# Refining a minibinder against a DinB superfamily protein

The starting design is a helical minibinder of 67 residues that rests its third and fourth helices against strands and loops of its target, a DinB superfamily protein from Gimesia. All structures and outcomes here are computational estimates, and none has been measured.

Target: MPDVTPTGPLSLPFEQAALILAACNTFQSVCGVASASLAREKIYYPYYDLGEKDNAWPIPGIIINDDDMNQQFMNRNLDQGGSLLVTFCFPVNENYVSENGEIEPENQILDFRNKLGAILNEMLALANTPNPDTNLCYLHVTRWEKWSTPVLLSSPHAAEEMMHAAFVLEWVA

Starting design: SRLMQEIKELVEENGDLDRLERLMERAAEQGISPFELFLRIAAQSDDPEYVRAIMEIMDRIIDRREQ

This is the structural model for those sequences.
Amino acid sequence: MPDVTPTGPLSLPFEQAALILAACNTFQSVCGVASASLAREKIYYPYYDLGEKDNAWPIPGIIINDDDMNQQFMNRNLDQGGSLLVTFCFPVNENYVSENGEIEPENQILDFRNKLGAILNEMLALANTPNPDTNLCYLHVTRWEKWSTPVLLSSPHAAEEMMHAAFVLEWVA
Amino acid sequence: SRLMQEIKELVEENGDLDRLERLMERAAEQGISPFELFLRIAAQSDDPEYVRAIMEIMDRIIDRREQ
């Protein structure tokens, strides 16, 4: 665990997004944990890379990256904003495996979309409710902007199939 | 960068995969992690099979560079 505490407008949006996602009951359930603290351990920023030795796809996991290739802080005052790339890597749901042991892709996709929708709703509720764990209010989650189509993927670097989706999360301060 | 923008535009169109692989290999030669690149570009496509193809390209590039 890194010892550096995130501070300021370039680090706090990542940490606040991670804390809000970890507080989502649906994400805690996907991780098989009962606390935000434990769920936070499955959320990765500022760096996670399969090219590093010993790393695999983080399943279950969330990866938060900077989506600022086209965004800059042009202004040193009160109205700061940006966007984050948020990637969900969830395990397949074992309840939707056919009697032959085959993965049922339609049910997996619908189940995944339901979980993502629940997480998005929980984030909206958490962003609009006072939260003592987010006293540094750089994040006001107002919308999701970009969606990838949920897919069932497999990877040689992970011997496990997963449901994958990515979203662009906007924040304002 | 121009390379990143070219890759994103190609992915948005679900464009030619051979060209995409050449562009992604060039990005890797410039030091852009293939995994980070995948995370940044996958959201540009609305086609699950195209996203799967991008992931396969990423895996091939990672494997070649680990040689």
């Amino acid at each position: 665990m890194p010892d550096v505490t995130p501070t300021g407008p370039l680090s706090l949006p990542f940490e606040q997004a991670a804390l809000i996602l970890a507080a989502c009951n649906t994400f805690q359930s996907v991780c098989g944990v009962a606390s935000a603290s434990l769920a936070r351990e499955k959320i990765y920023y500022p760096y996670y890379d399969l090219g590093e030795k010993d790393n695999a796809w983080p399943i279950p996991g969330i990866i938060i990256n900077d989506d600022d290739m086209n965004q800059q802080f042009m202004n040193r005052n009160l109205d700061q904003g940006g966007s984050l790339l948020v990637t969900f890597c969830f395990p397949v749901n074992e309840n939707y495996v056919s009697e032959n042991g085959e993965i049922e892709p339609e049910n997996q996709i619908l189940d995944f979309r339901n979980k993502l929708g629940a997480i998005l709703n929980e984030m909206l509720a958490l962003a609009n409710t006072p939260n003592p764990d987010t006293n540094l209010c750089y994040l006001h989650v107002t919308r999701w902007e970009k969606w990838s189509t949920p897919v069932l993927l497999s990877s040689p670097h992970a011997a496990e199939e997963m449901m994958h989706a990515a979203f662009v999360l906007e924040w304002v301060a | 960068s121009r390379l990143m923008q070219e890759i994103k535009e190609l992915v948005e169109e679900n464009g030619d995969l051979d060209r995409l692989e050449r562009l992604m290999e060039r990005a890797a030669e410039q030091g852009i992690s293939p995994f980070e690149l995948f995370l940044r570009i996958a959201a540009q496509s609305d086609d699950p099979e195209y996203v799967r193809a991008i992931m396969e390209i990423m895996d091939r590039i990672i494997d070649r560079r680990e040689q």

From helix 3, binder Phe35 and Phe38 lie against target Trp57, while binder Leu39 meets target Ile63 and Thr87. From helix 4, binder Met55 also reaches target Trp57, and binder Asp59, Ile62 and Asp63 gather around target His157. Each new design is made from, and compared with, the best so far, called the working design.

## 1. F35R and M55L

Q: Binder Phe35 sits among target Tyr48, Asp49, Leu50, Trp57 and Ile63, and binder Met55 covers target Trp57 and Leu153 through Ser155. What do F35R and M55L do?

A: The design ranks far worse and has no reliable placement on the target. A charge in largely nonpolar surroundings is a plausible cause, though M55L may contribute.

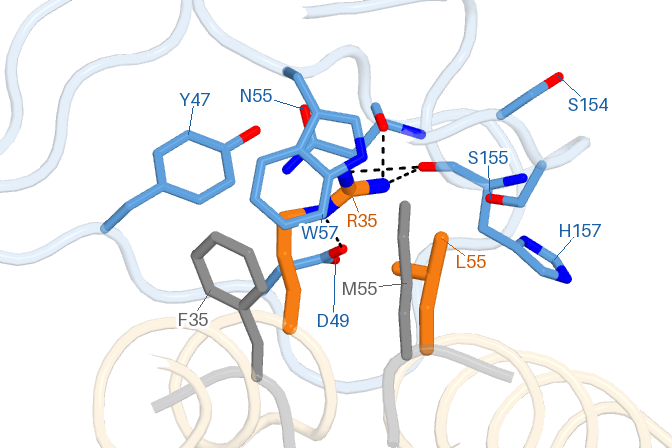
F35R and M55L near target Asp49, Trp57 and Ser155, with old side chains gray, new ones orange and target residues blue. Dashes in these pictures mark polar contacts in a single prediction; a bond that most other predictions lack is treated as absent in the text.

## 2. S33F and R52L

Q: Binder Ser33, in a loop, hydrogen-bonds to target Asp49, and binder Arg52, in helix 4, leans on target Leu153. How do S33F and R52L fare?

A: The calculation strongly disfavors them and finds no dependable pose. Phenylalanine cannot supply serine's hydroxyl, which may matter beside a carboxylate.

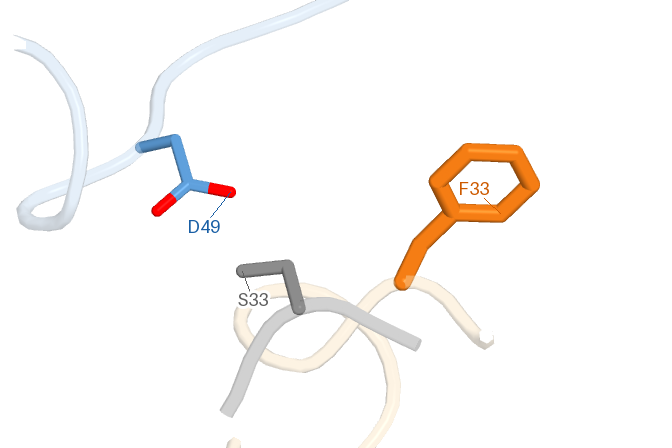
S33F beside target Asp49, with the variant laid onto the earlier design's pose.

## 3. F35E and M55F

Q: Binder Phe35 and Met55 both touch target Trp57. What follows from F35E and M55F?

A: The pair is predicted to be highly deleterious, and the binder's position becomes uncertain. Burying glutamate probably costs favorable interactions with water, and a rigid ring may fit poorly where flexible methionine lies.

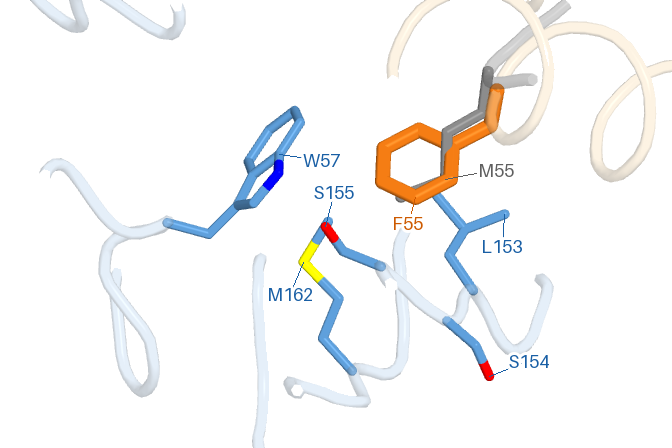
M55F among target Trp57, Leu153 and Met162.

## 4. A43L and E66R

Q: Binder Ala43, in helix 3, grazes target Trp147, Ser148 and Ala166, while binder Glu66, ending helix 4, grazes target Gly51 and His157. What about A43L and E66R?

A: This ranks better and becomes the working design. Binder Leu43 nestles against target Leu85, Lys146, Ser148 and Ala166, whereas binder Arg66 only brushes target Gly51, Asp54 and His157. Leucine likely fills spare room over the strands, and arginine may suit the acidic loop, but their contributions cannot be separated.

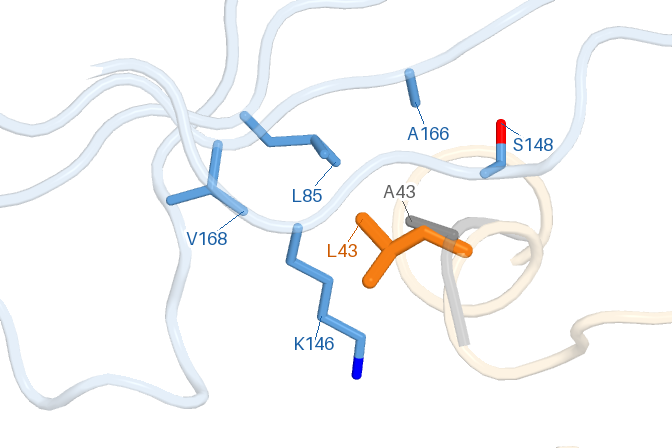
A43L among target Leu85, Lys146, Ser148 and Ala166.

## 5. L39P and I41M

Q: In helix 3, binder Leu39 touches target Trp57, Ile63 and Thr87, and binder Ile41 has no lasting target contact. Where do L39P and I41M lead?

A: The calculation favors the pair, and both are carried forward. Binder Pro39 meets target Leu85 and Thr87, binder Phe38 gains target Leu153, and binder Arg40 gains target Leu85, although some contacts elsewhere disappear. Proline usually strains a helix, but here its compact ring may let the neighbors settle differently. I41M could also contribute.

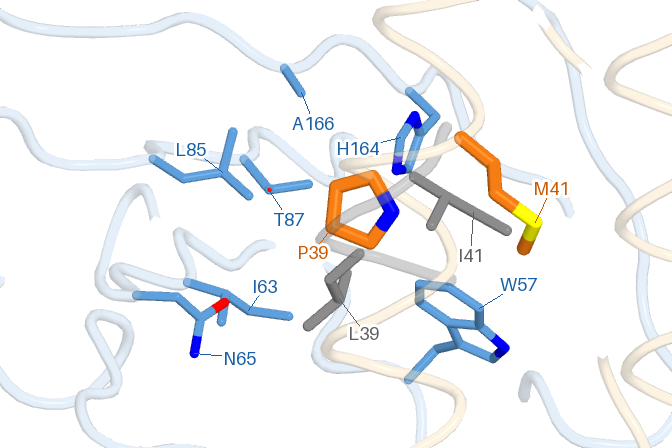
L39P and I41M with target Trp57, Ile63, Leu85 and Thr87.

## 6. R40M and A42G

Q: Binder Arg40 hydrogen-bonds to the target's Asp66 backbone, forms a salt bridge with its Asp68 and rests on its Leu85. Binder Ala42 skims target Ser148 and His164. What do R40M and A42G bring?

A: They are predicted to be very harmful, leaving no trustworthy pose. Methionine cannot reproduce arginine's polar bonds, and glycine may loosen helix 3.

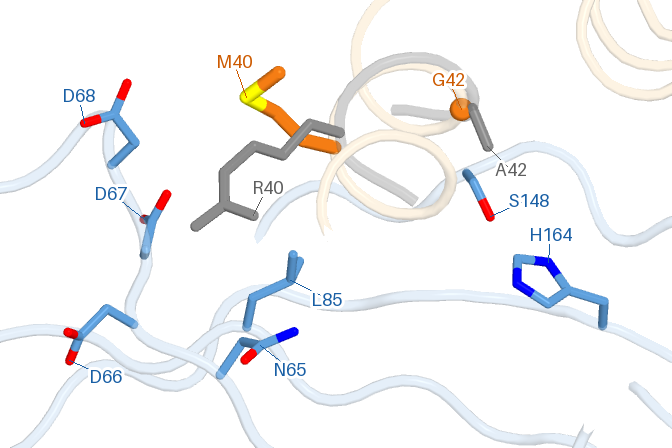
R40M and A42G near target Asp66, Asp68, Leu85 and His164.

## 7. P39F, R40H and L43N

Q: Binder Pro39, Arg40 and Leu43 all contact target Leu85. How does a design with P39F, R40H and L43N compare?

A: It ranks far worse and cannot be placed with confidence. Added bulk, a shorter and mostly uncharged side chain, and an amide on a nonpolar patch could each disturb helix 3's fit.

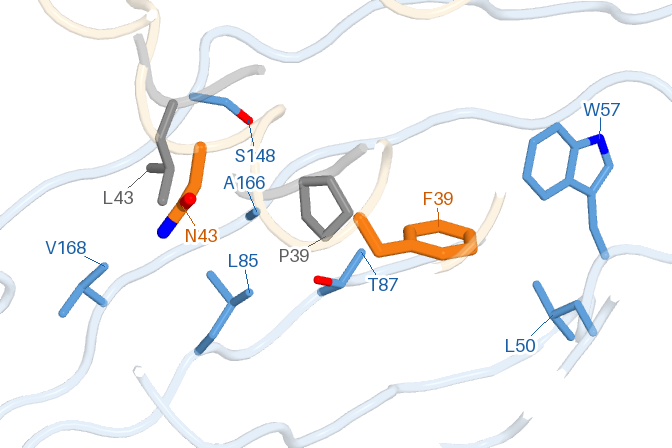
L43N and P39F with target Trp57, Leu85, Thr87 and Ala166.

## 8. A42N and R66E

Q: Binder Ala42 lightly touches target Ser148 and His164, and binder Arg66 now hydrogen-bonds to the target's His157 and Lys53 backbone. What happens with A42N and R66E?

A: The design is strongly disfavored by the calculation. Binder Asn42 meets target Ser148 and hydrogen-bonds to target His164, but binder Glu66 merely grazes target Lys53. Losing arginine's bonds, or crowding the small alanine site, may outweigh the new bond.

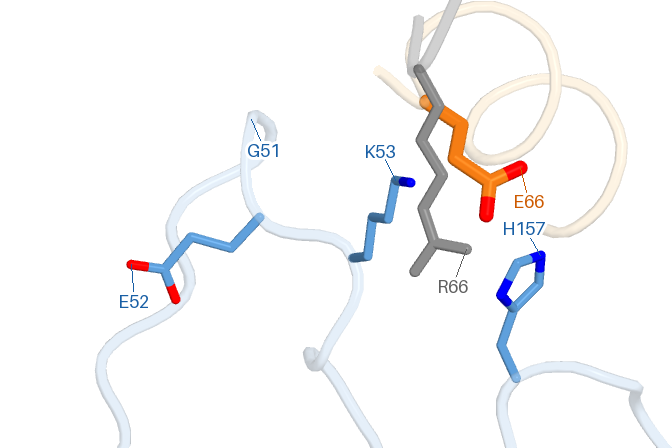
R66E beside target Glu52, Lys53 and His157.

## 9. L43V and Q44S

Q: Binder Leu43 spans target Leu85, Lys146 through Ser148, and Ala166, while binder Gln44 brushes target Met69 and Lys146. What is the effect of L43V and Q44S?

A: The design ranks worse. Binder Val43 keeps only target Ser148 and Ala166, suggesting that valine is too short to cover the patch, though Q44S may share the cost.

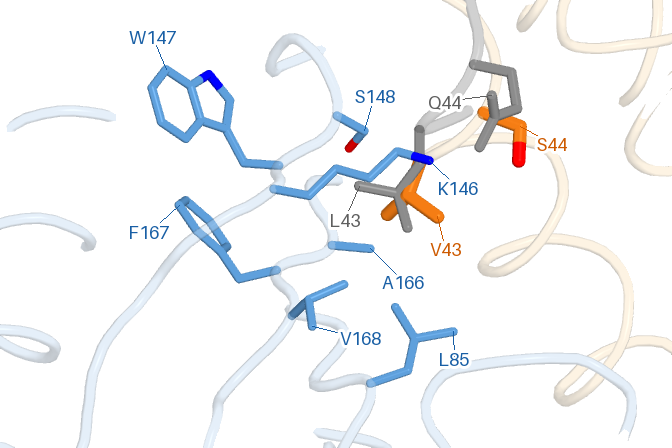
L43V and Q44S near target Leu85, Lys146, Ser148 and Ala166.

## 10. L43Y and D63P

Q: Binder Leu43 also makes a backbone hydrogen bond to target Lys146, and binder Asp63 hydrogen-bonds to target His157. How do L43Y and D63P fare?

A: The prediction is strongly deleterious. The pose shifts, with binder Tyr43 on target Leu85 and Ala166 through Val168, and binder Pro63 lacking aspartate's hydrogen bond. Tyrosine's bulk may displace the binder, while proline may distort helix 4.

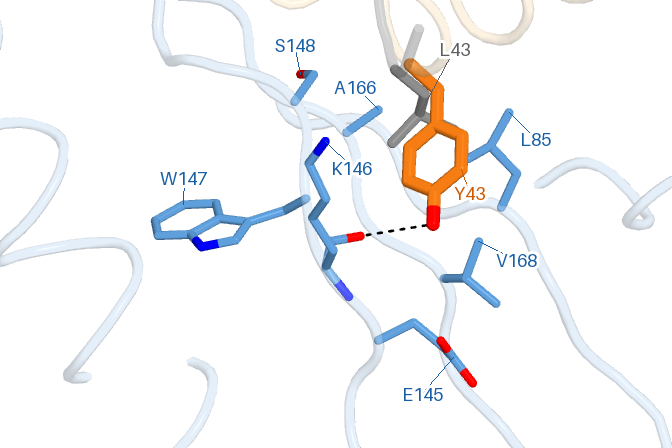
L43Y among target Leu85, Lys146, Ala166 and Val168.

## 11. F35L and E36L

Q: Binder Phe35 now lies against target Asp49, Leu50, Ala56 and Trp57, and binder Glu36 just reaches target Asn65. What comes of F35L and E36L?

A: The result ranks far worse. Binder Leu35 keeps those partners except target Ala56, and binder Leu36 meets target Tyr47. Position 35 may need a flat aromatic ring beyond simple hydrophobicity, although E36L could also be costly.

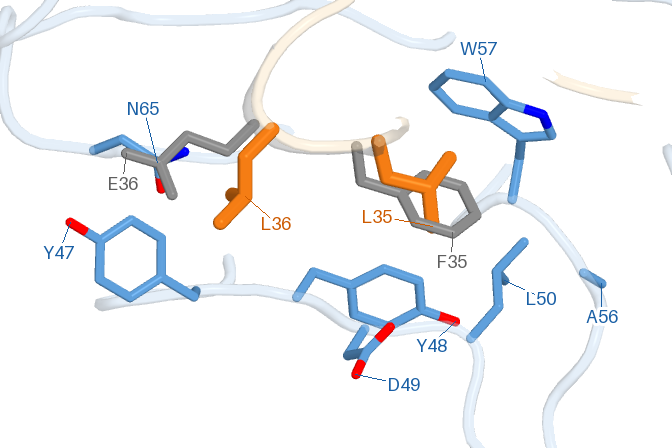
F35L and E36L with target Tyr47, Leu50, Ala56 and Trp57.

## 12. F35A and R66E

Q: Binder Phe35 and Arg66 both engage the target loop running from Asp49 to Trp57. What do F35A and R66E do there?

A: They are predicted to be very harmful. Binder Ala35 retains only target Leu50, and binder Glu66 sits loosely by target Gly51 through Lys53 and His157. Lost packing is a likely cause, perhaps compounded by repulsion from target Glu52.

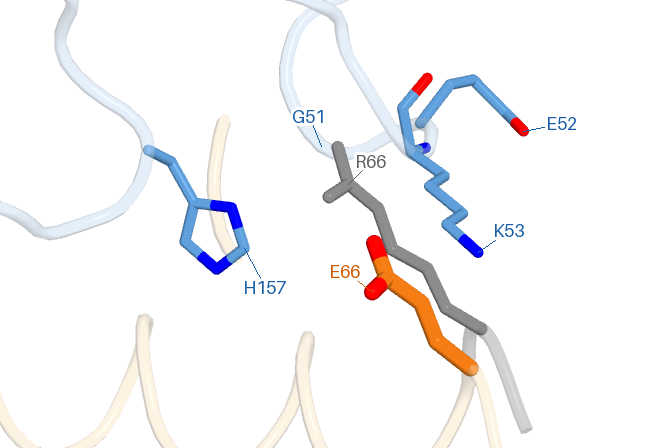
R66E near target Gly51, Glu52, Lys53 and His157.

## 13. P34Y and D63T

Q: Binder Pro34 starts helix 3 against target Leu50, and binder Asp63 bonds to target His157. How do P34Y and D63T compare?

A: The calculation disfavors them heavily. Binder Thr63 preserves the hydrogen bond, but binder Tyr34 finds no stable partner, and binder Arg40 loses its salt bridge to target Asp68. Proline may help position the start of the helix, and aspartate's charge may matter too.

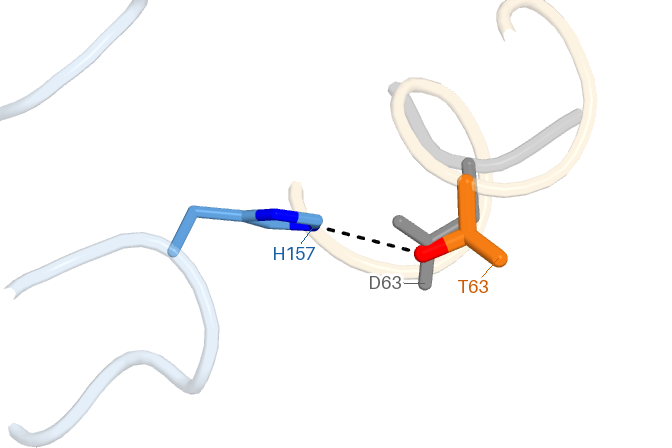
D63T beside target His157.

## 14. L43V and R52M

Q: Binder Leu43 covers the patch around target Leu85 and Lys146, while binder Arg52 now only skims target Leu152 and Leu153. What about L43V with R52M?

A: This design ranks far worse. Binder Val43 holds only target Leu85 and Ala166, binder Met52 remains peripheral, and binder Lys8 approaches the like charge of target Lys146. Valine again seems too short, but the contacts do not clearly explain the larger drop than in design 9.

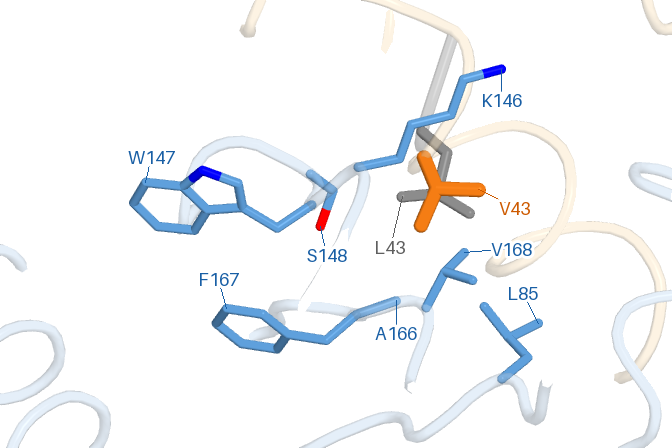
L43V among target Leu85, Lys146, Trp147 and Ala166.

## 15. F38V and R40V

Q: Binder Phe38 contacts target Trp57, Leu153 and His164, and binder Arg40 engages target Asp66, Asp68 and Leu85. What follows from F38V and R40V?

A: Together they are predicted to be highly deleterious. Binder Val38 reaches only target Trp57, and binder Val40 scarcely meets target Leu85. Both sites probably need longer side chains, and valine is also a poor helix former.

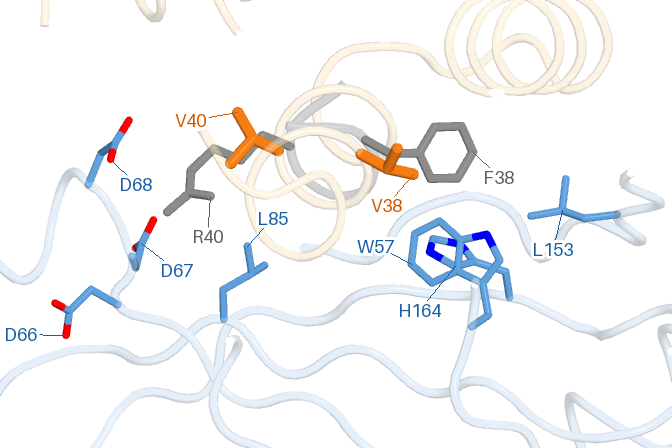
R40V and F38V with target Trp57, Asp68, Leu85 and His164.

## 16. Q44S and D59F

Q: Binder Gln44 grazes target Met69 and Lys146. Binder Asp59 hydrogen-bonds to target Ser155 and lies along target Pro156 and His157. Where do Q44S and D59F lead?

A: The calculation strongly disfavors the pair. Binder Ser44 makes no lasting contact, while binder Phe59 meets target Trp57, Ser155 and His157 without the hydrogen bond. Binder Met55 loses target Trp57, so the new ring may be intruding on existing packing.

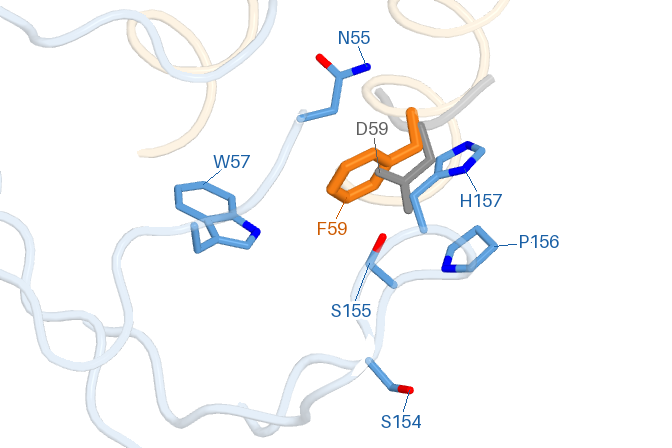
D59F near target Trp57, Ser155, Pro156 and His157.

## 17. I62Q and R66T

Q: Binder Ile62 rests on target His157, to which binder Arg66 hydrogen-bonds. What happens with I62Q and R66T?

A: The substitutions are predicted to be harmful. Both new side chains only brush target Asn55, which suggests that the end of helix 4 loses useful support from target His157.

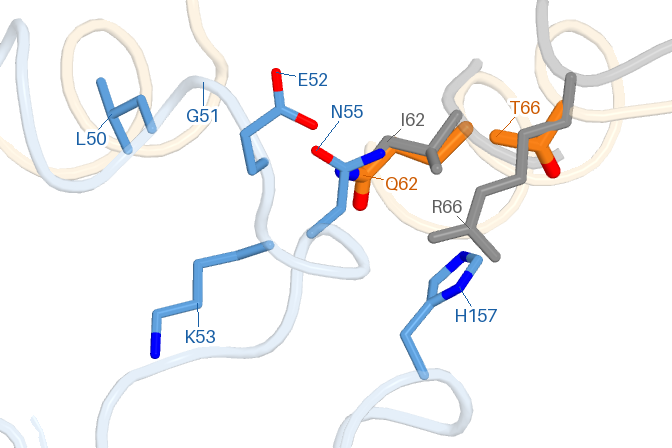
R66T and I62Q near target Lys53, Asn55 and His157.

## 18. Q5E, A28V and P48E

Q: Binder Gln5 and Ala28, in helices 1 and 2, make no consistent target contact, and binder Pro48, early in helix 4, skims target Thr149 and Val151. How do Q5E, A28V and P48E fare?

A: The design ranks better, and all three enter the working design. Binder Glu48 lies against target Val151, and salt bridges appear from binder Lys8 to target Asp68 and from binder Arg40 to target Asp67. A small adjustment in seating may improve charge pairing, but no single substitution can take the credit.

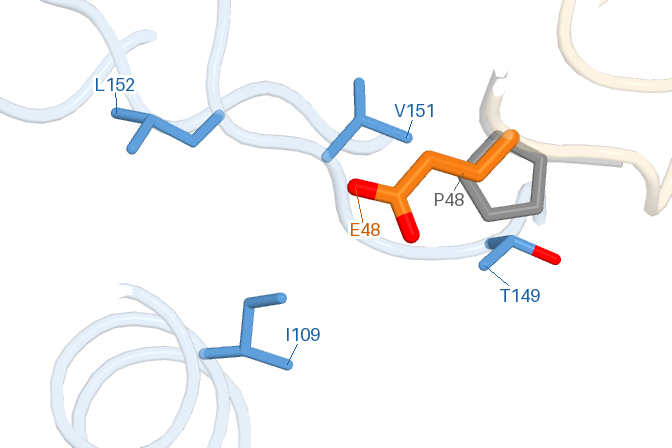
P48E among target Ile109, Thr149, Val151 and Leu152.

## 19. G31W and D59Q

Q: Binder Gly31, in a loop, has no regular target partner, and binder Asp59 still bonds to target Ser155. What is the effect of G31W and D59Q?

A: The pair is predicted to be about neutral, so the working design stays. Binder Trp31 finds no partner, while binder Gln59 hydrogen-bonds to target Trp57. One polar contact may be compensating for another.

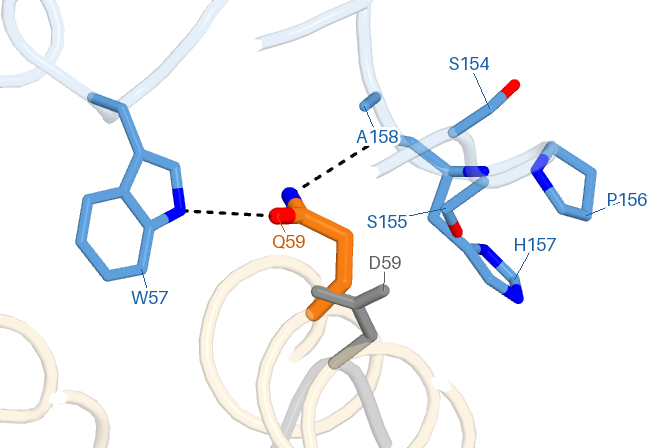
D59Q beside target Trp57, Ser155 and His157.

## What the predictions favor

Design 18 is the overall best and ranks far better than the start. It carries Q5E, A28V, L39P, I41M, A43L, P48E and E66R, and its interface is predicted with confidence.

Final design: SRLMEEIKELVEENGDLDRLERLMERAVEQGISPFELFPRMALQSDDEEYVRAIMEIMDRIIDRRRQ

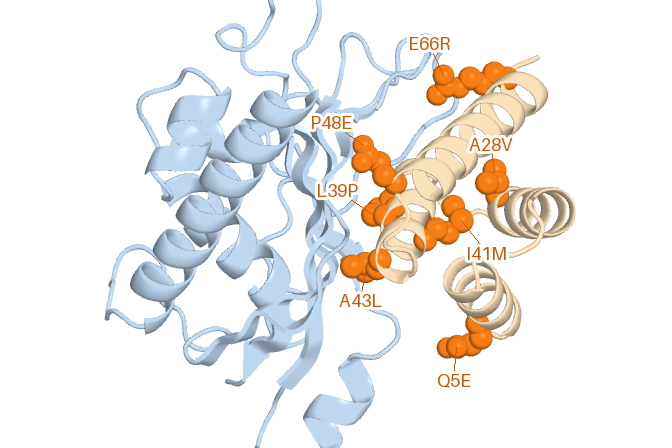
The whole final complex, with the target pale blue, the binder pale orange and side chains that differ from the start as orange spheres.

Because substitutions come in groups, preferences at single positions are inferences. On binder helix 3, the predictions favor aromatic Phe35 and Phe38 against target Trp57, compact Pro39 over target Leu85 and Thr87, and Leu43 filling the patch by target Ala166. Beside this nonpolar center, binder Arg40 supplies a long, positive side chain for target Asp67 and Asp68.

On binder helix 4, they favor keeping Met55 against target Trp57 and Leu153, and surrounding target His157 with nonpolar Ile62 and hydrogen-bonding Asp63 and Arg66. That arginine also pairs with target Asp49 in the final model. Binder position 59 appears to accept either aspartate or glutamine.

The binder changes to avoid, by these calculations, are charged or smaller residues at 35, a shorter side chain at 38, loss of arginine at 40 or 66, a smaller, polar or much larger residue at 43, and phenylalanine at 59. New contacts elsewhere seldom appear to repay the loss of these.